# Reading a nanobody interface with Prophage P1 protein 11

The target is Prophage P1 protein 11, a phage transcription regulator from Bacilli: MNHSELIVNRMYEYMREQNITLNRLADLSGITASTLSNIVNRNSVPKADTLYKICIGLNISLTEFFNFPPYNEVKKD

The starting binder is a nanobody (VHH): EVQLVESGGGVVQPGGSLRLSCVASRITFSILMMAWYRQTPGNQRDWLATILTSGNRFYADSVKGRFTVSRDNAKNTVYLQMNSLRPEDTALYYCRDEADDYWGQGTLVTVSS

Structure prediction before any mutation:
Amino acid sequence: MNHSELIVNRMYEYMREQNITLNRLADLSGITASTLSNIVNRNSVPKADTLYKICIGLNISLTEFFNFPPYNEVKKD
Amino acid sequence: EVQLVESGGGVVQPGGSLRLSCVASRITFSILMMAWYRQTPGNQRDWLATILTSGNRFYADSVKGRFTVSRDNAKNTVYLQMNSLRPEDTALYYCRDEADDYWGQGTLVTVSS
């Protein structure tokens, strides 16, 4: 699973928990609905400032959003 | 404006199977996040399953292993395959566009002997 998919899946998990739509999340985040739709549809990794805004919309910290593998660990080779 | 139409409901015996369809129309439609819900009289609608454009799927614990959501993007259609049906699965089943909060009118599923 690529990084874009990991981020979108995590975002949807929080949306599900809060019972909010993608357009409601865009409103809460202060970003356009098309910006958020492009993240989900284009399978691209959003920039950190966009992720911060999404996390504001989800009422969580960036730290909590990324508290899952591989982002909460450092893999050693 | 998105229009969602469910079909495939009907009467089936316990242990049986049904496949529901949800066809989306209108040129401004996005089917990024499509979900299935069900409702019994006097209760709120319960979330069952979601499928993303990527094909990733999410299920409520109550239906994991029995229900499968799928999509055919060429037909703007989402499916719910329901197996091992039980009388408690009797409900009005809705599809929902979770990007824009549009609902279909529902299709009735009755599981009884």
């Amino acid at each position: 699973m690529n990084h874009s998919e990991l981020i979108v899946n995590r975002m949807y998990e929080y949306m599900r928990e809060q019972n909010i739509t993608l357009n409601r999340l865009a409103d809460l985040s202060g970003i356009t609905a098309s910006t958020l739709s492009n993240i989900v549809n284009r399978n691209s990794v959003p920039k950190a400032d966009t992720l911060y805004k999404i996390c504001i919309g989800l009422n969580i910290s960036l730290t909590e959003f990324f508290n899952f593998p591989p982002y909460n660990e450092v893999k050693k080779d | 404006e998105v229009q969602l139409v469910e079909s495939g409901g009907g009467v089936v015996q316990p242990g049986g199977s049904l496949r529901l369809s949800c066809v989306a129309s209108r040129i401004t439609f996005s089917i990024l996040m499509m979900a299935w819900y069900r409702q019994t009289p006097g209760n709120q609608r319960d979330w069952l399953a979601t499928i993303l454009t990527s094909g990733n799927r999410f299920y409520a614990d109550s239906v994991k292993g029995r229900f499968t959501v799928s999509r055919d993007n060429a037909k703007n259609t989402v499916y719910l395959q329901m197996n091992s049906l039980r009388p408690e699965d009797t409900a009005l089943y809705y599809c929902r566009d979770e990007a824009d909060d549009y609902w279909g009118q529902g299709t009735l599923v009755t599981v009884s002997s």

The site combines helical target residues, including Asn9, Tyr12, Arg16, Leu22, Asn23, Val40 and Asn41, with loop residues such as Asn19, Ile20 and Thr21. Numbering is sequential along each chain, with no antibody scheme applied.

All structures and binding outcomes here are computed rather than measured. Each candidate is compared with the parent sequence, the best design up to that point.

## D101R

Problem. Binder Asp101, in CDR3, rests against target Thr21. Does D101R confer improved predicted recognition of the target?

Solution. No, predicted recognition worsens sharply. The model cannot place the binder reliably, so there are no new contacts to read. A long, positively charged side chain may fit poorly beside this target loop.

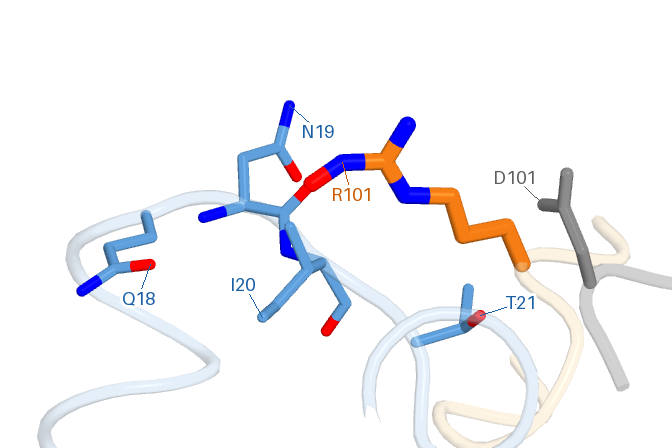
D101R near target Gln18, Asn19, Ile20 and Thr21, with the old side chain gray, the new one orange and target residues blue. The close-ups each come from a single predicted structure, whose polar contacts are dashed; the text goes by what most predictions agree on, which may be fewer bonds.

## T53M

Problem. Binder Thr53, in CDR2, only grazes target Asn41. What happens to predicted affinity when T53M is introduced?

Solution. It holds about steady, and the parent sequence stays. Methionine also just brushes Asn41, suggesting that extra hydrophobic surface finds little to cover here.

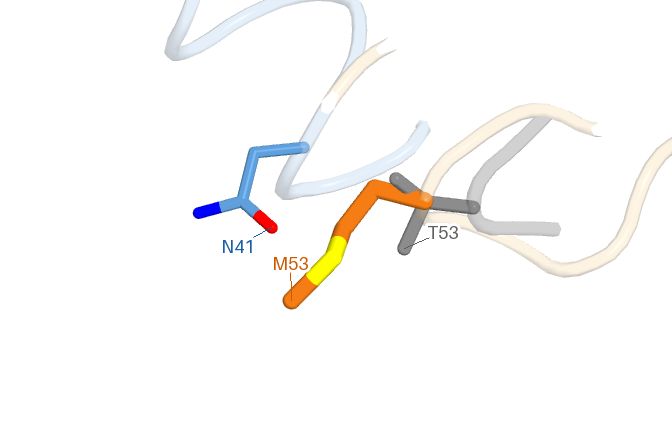
T53M beside target Asn41.

## A99L

Problem. Binder Ala99, in CDR3, touches target Leu22 and hydrogen-bonds with target Asn23, including backbone to backbone. Is the A99L variant expected to bind less well than the parent sequence?

Solution. Yes, much weaker binding is predicted. Leucine contacts Leu22 and Asn23 and makes a backbone hydrogen bond to target Thr21, but the bonds to Asn23 disappear. Elsewhere, binder Leu52 replaces Met33 against target Val40, and binder Asn56 releases target Asn9. Losing the backbone pairing probably matters most.

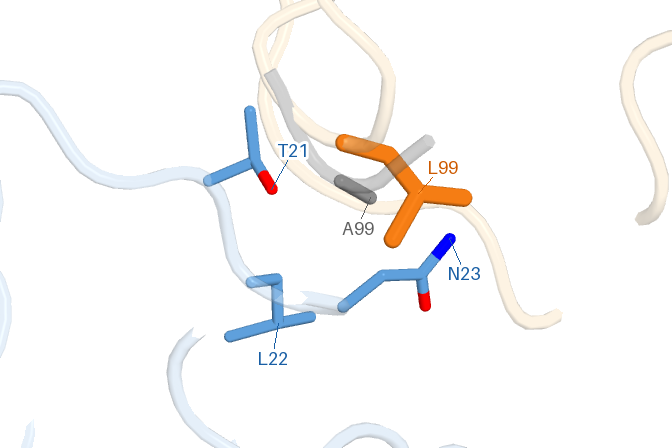
A99L with target Thr21, Leu22 and Asn23.

## M33S

Problem. Binder Met33, in CDR1, nestles among target Tyr12, Met15, Leu22 and Val40. Is predicted binding worse or better with M33S?

Solution. Far worse. Serine offers only a hydrogen bond to Tyr12, and the binder shifts, separating its Thr50 from Tyr12 and its Leu32 from target Asn41. New peripheral contacts apparently cannot compensate for vacating a hydrophobic pocket.

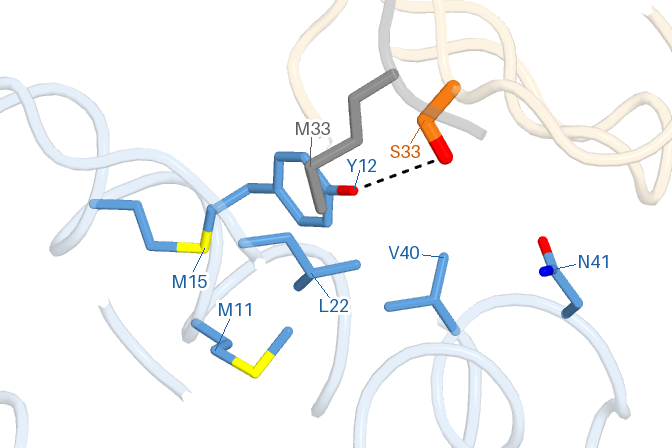
M33S amid target Tyr12, Met15, Leu22 and Val40.

## M33Y

Problem. The parent sequence still has Met33 against target Tyr12, Met15, Leu22 and Val40. What does M33Y do to the modelled strength of the complex?

Solution. It weakens it greatly, and no dependable binding arrangement emerges. The pocket plausibly needs a nonpolar chain that can bend into it, which neither small serine nor rigid tyrosine supplies.

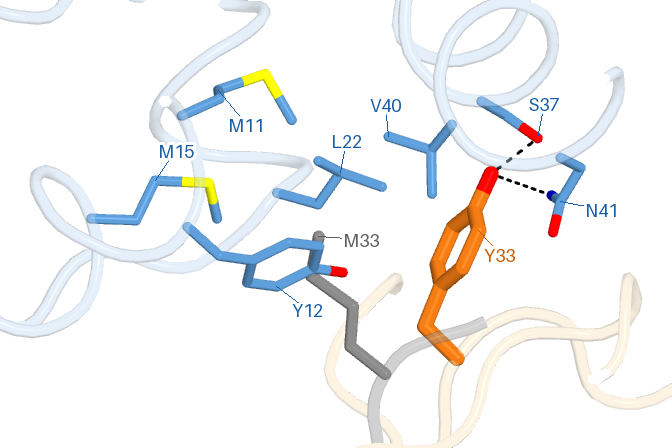
M33Y among target Tyr12, Met15, Leu22 and Val40.

## N56L/A99Q

Problem. In CDR2, binder Asn56 hydrogen-bonds to target Asn9, while binder Ala99 lies along target Leu22 and Asn23. Where does N56L/A99Q land relative to the parent sequence in predicted binding?

Solution. On par, so neither change is kept. Leu56 trades the hydrogen bond for contact with target Glu5. Gln99 keeps the Leu22 contact and the backbone pairing with Asn23, and adds a backbone bond to target Thr21. Preserving that pairing may distinguish glutamine from leucine at 99, although the paired changes could mask each other.

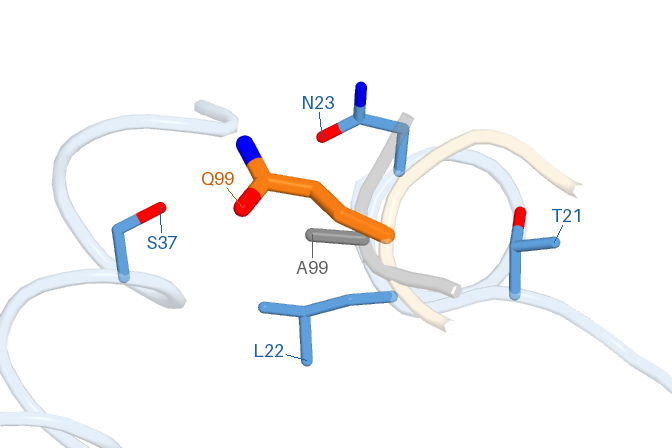
A99Q near target Thr21, Leu22 and Asn23.

## S54F/F58M

Problem. In CDR2, binder Ser54 skims target Glu5, and binder Phe58 leans on target Asn9 and Tyr12. Does S54F/F58M confer improved predicted recognition?

Solution. No; predicted recognition is essentially unaffected, and the parent sequence stands. Phe54 reaches target Asn41, Arg42 and Asn43, while Met58 keeps phenylalanine's partners. Binder Met33, however, loses target Met15 and Leu22, so gains at the rim may be offset in the pocket.

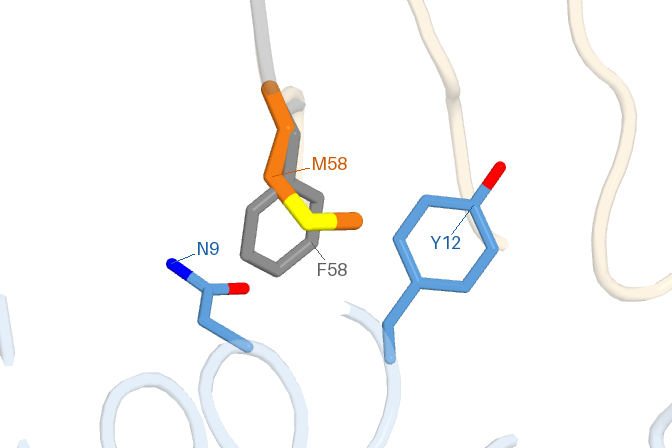
F58M by target Asn9 and Tyr12, with the old binder laid onto the new pose.

## L32V

Problem. Binder Leu32, in CDR1, sits against target Ser37 and Asn41. What happens to predicted affinity with L32V?

Solution. It falls. Valine touches target Val40 instead of either earlier partner, and binder Arg96 gains a hydrogen bond to target Asn19. The shorter side chain seems unable to span the surface that leucine covers.

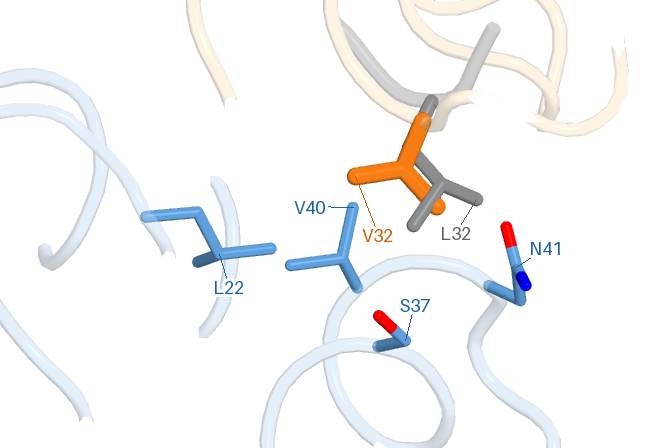
L32V near target Ser37, Val40 and Asn41.

## L52T

Problem. Binder Leu52, in CDR2, makes only glancing contact with target Val8, Asn9 and Tyr12. Is the L52T variant predicted to bind less well than the parent sequence?

Solution. Yes, far weaker binding is expected, and the binder's placement becomes uncertain. Such light contacts do not explain the drop. Leucine may shield neighbouring nonpolar surface or support the shape of CDR2.

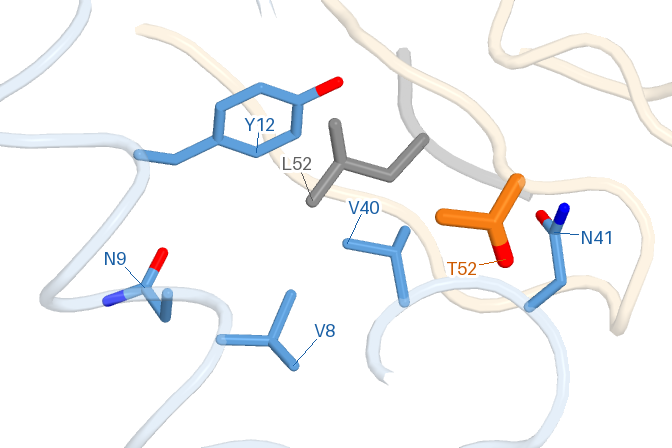
L52T near target Val8, Asn9, Tyr12 and Val40.

## F58Y

Problem. Binder Phe58 lies over target Asn9 and Tyr12. Is predicted binding worse or better with F58Y?

Solution. Much worse. Tyrosine keeps these contacts and adds a hydrogen bond to Asn9, but binder Met33 loses target Val40. The contacts hardly account for so large a fall; perhaps accommodating the hydroxyl disturbs the fit nearby.

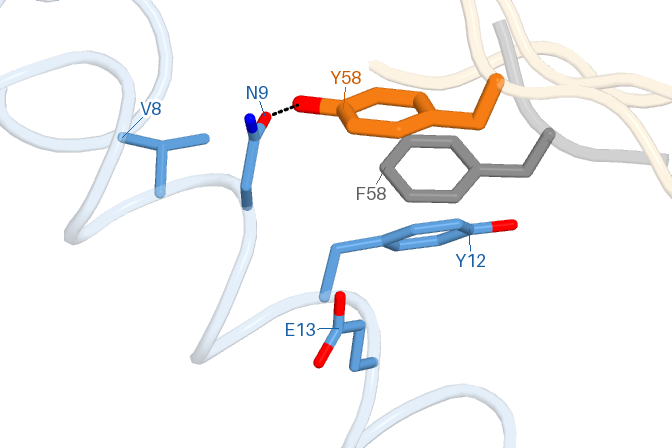
F58Y with target Val8, Asn9, Tyr12 and Glu13.

## M33F/R96L

Problem. Binder Met33 fills the pocket of target Tyr12, Met15, Leu22 and Val40, and binder Arg96, in CDR3, sits near the like charge of target Arg16. What does M33F/R96L do to the modelled strength of the complex?

Solution. It weakens it severely, leaving no trustworthy model of the interface. Any relief from charge repulsion is not enough. The M33Y result casts suspicion on the ring at 33, but this candidate cannot separate the changes.

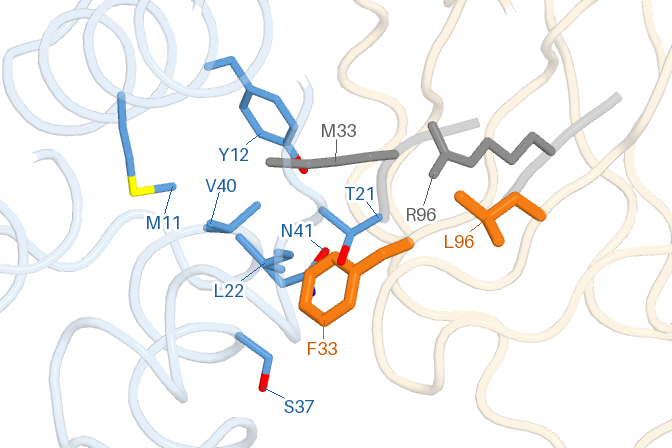
M33F/R96L with target Tyr12, Thr21, Leu22 and Val40.

## F58M/A99V

Problem. Binder Phe58 contacts target Asn9 and Tyr12, and binder Ala99 runs beside target Leu22 and Asn23. Where does F58M/A99V land relative to the parent sequence in predicted binding?

Solution. Above it, and this candidate becomes the parent sequence. Met58 retains Asn9 and Tyr12, while the binder's framework Trp47 gains contact and a hydrogen bond with Tyr12. Val99 preserves the Leu22 contact and Asn23 backbone pairing, adding a backbone bond to target Thr21. Flexible methionine may make room for Trp47, and valine suits an extended backbone, but neither change is tested alone.

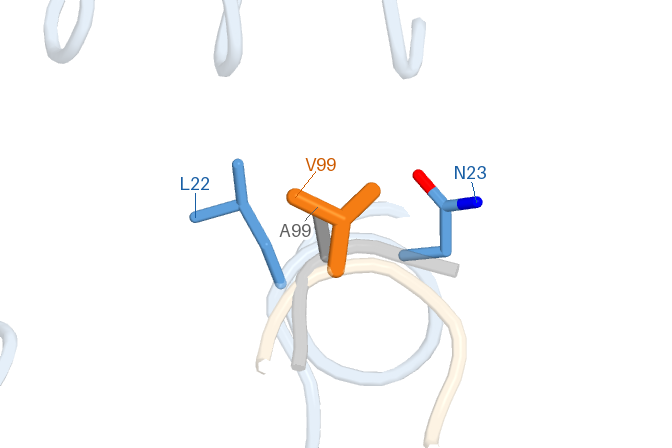
A99V beside target Leu22 and Asn23.

## D101H

Problem. In the parent sequence, now carrying F58M/A99V, binder Asp101 touches target Thr21. Does D101H confer improved predicted recognition?

Solution. Yes, predicted recognition improves, and D101H is carried forward. Histidine spreads across target Asn19, Ile20 and Thr21, and binder Arg96 hydrogen-bonds to Asn19. The gain comes despite binder Trp47 leaving target Tyr12 and binder Val99 losing its bond to Thr21. A compact, mostly neutral ring probably covers this loop better than aspartate or arginine.

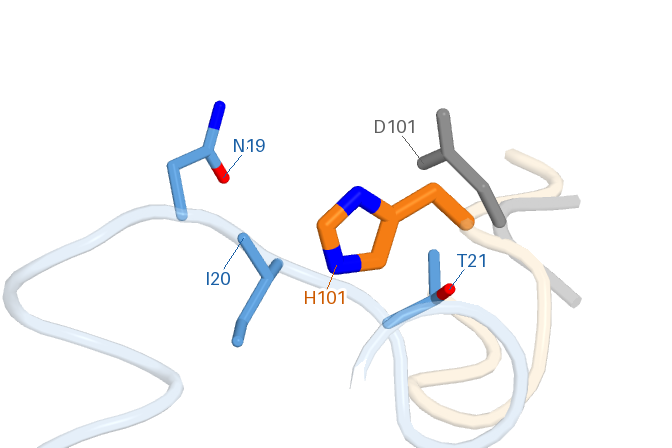
D101H against target Asn19, Ile20 and Thr21.

## N56M

Problem. Binder Asn56 still hydrogen-bonds to target Asn9. What happens to predicted affinity when N56M is introduced?

Solution. It rises, and N56M joins the parent sequence. Methionine lies along target Glu5, Val8 and Asn9. Binder Trp47 regains target Tyr12, and binder Leu52 meets target Val40. Broad coverage of the helix seems worth more than the hydrogen bond; leucine, in its earlier paired candidate, reaches only Glu5.

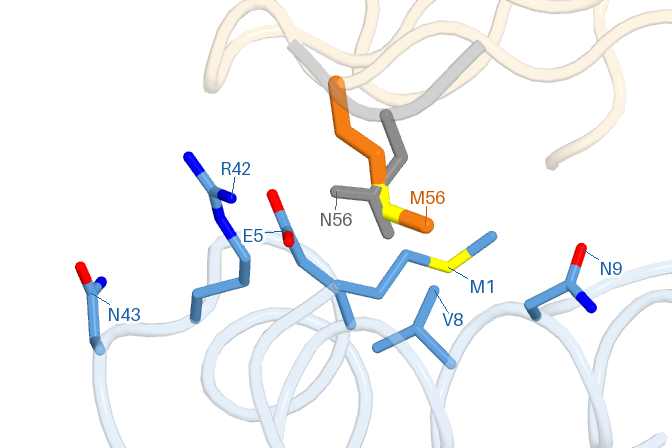
N56M along target Glu5, Val8 and Asn9.

## S54E

Problem. Binder Ser54 now rests on target Asn41. Is the S54E variant expected to bind less well than the parent sequence?

Solution. No, comparable binding is predicted, and serine stays. Glutamate also touches Asn41 and forms no salt bridge with nearby target Arg42. Together with the earlier phenylalanine, this suggests a tolerant edge position.

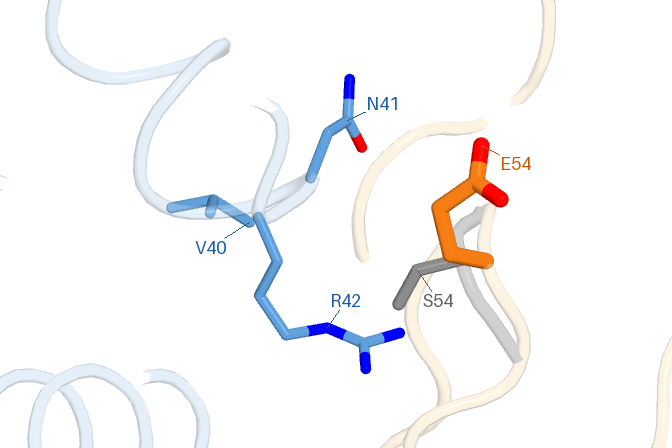
S54E near target Val40, Asn41 and Arg42.

## L32F

Problem. Binder Leu32 now covers target Ser37, Val40 and Asn41. Is predicted binding worse or better with L32F?

Solution. Considerably worse, so leucine remains. Phenylalanine keeps Val40 and Asn41 but exchanges Ser37 for target Leu22, possibly crowding the pocket used by binder Met33. With valine also unfavorable, the position appears sensitive to size in both directions.

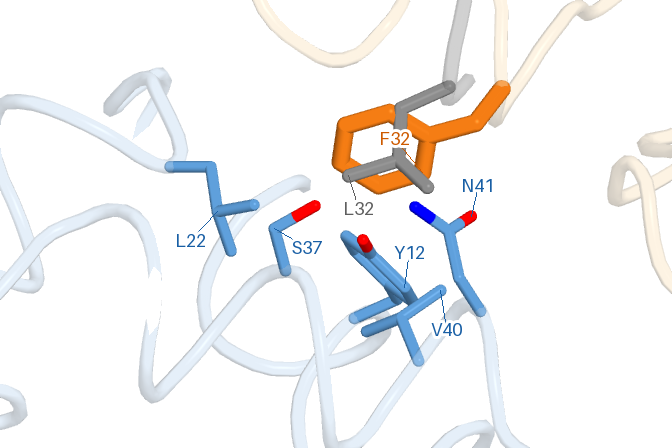
L32F among target Leu22, Ser37, Val40 and Asn41.

## The resulting design

The best design carries N56M/F58M/A99V/D101H: EVQLVESGGGVVQPGGSLRLSCVASRITFSILMMAWYRQTPGNQRDWLATILTSGMRMYADSVKGRFTVSRDNAKNTVYLQMNSLRPEDTALYYCRDEVDHYWGQGTLVTVSS

Its predicted binding is far better than that of the starting nanobody, and its interface is modelled with confidence.

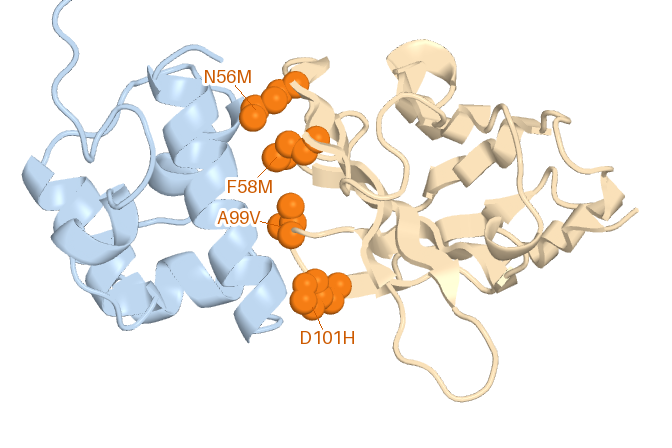
The whole final complex, with the target pale blue, the binder pale orange and side chains that differ from the start as orange spheres.

## What this target wants from a binder

The predictions favor fitted aliphatic side chains at the center: binder Met33 against target Tyr12, Leu22 and Val40, flanked by binder Leu32 and Leu52. Along the target's first helix, they favor flexible methionine at binder position 56 and, in combination with Val99, at 58. Binder Trp47, Thr50 and Glu98 hydrogen-bond to target Tyr12, although none is varied here.

In CDR3, the predictions favor preserving the backbone pairing of binder Glu98 and Val99 with target Leu22 and Asn23, and laying a histidine at 101 across the target's Asn19 to Thr21 loop. Binder positions 53 and 54 appear tolerant but offer no evident gain.

They disfavor serine or aromatic rings at binder position 33, shrinking or enlarging Leu32, threonine at 52, tyrosine at 58, leucine at 99 and arginine at 101. An added hydrogen bond is no guarantee of better predicted binding, especially when it comes with a poorer fit around the hydrophobic pocket.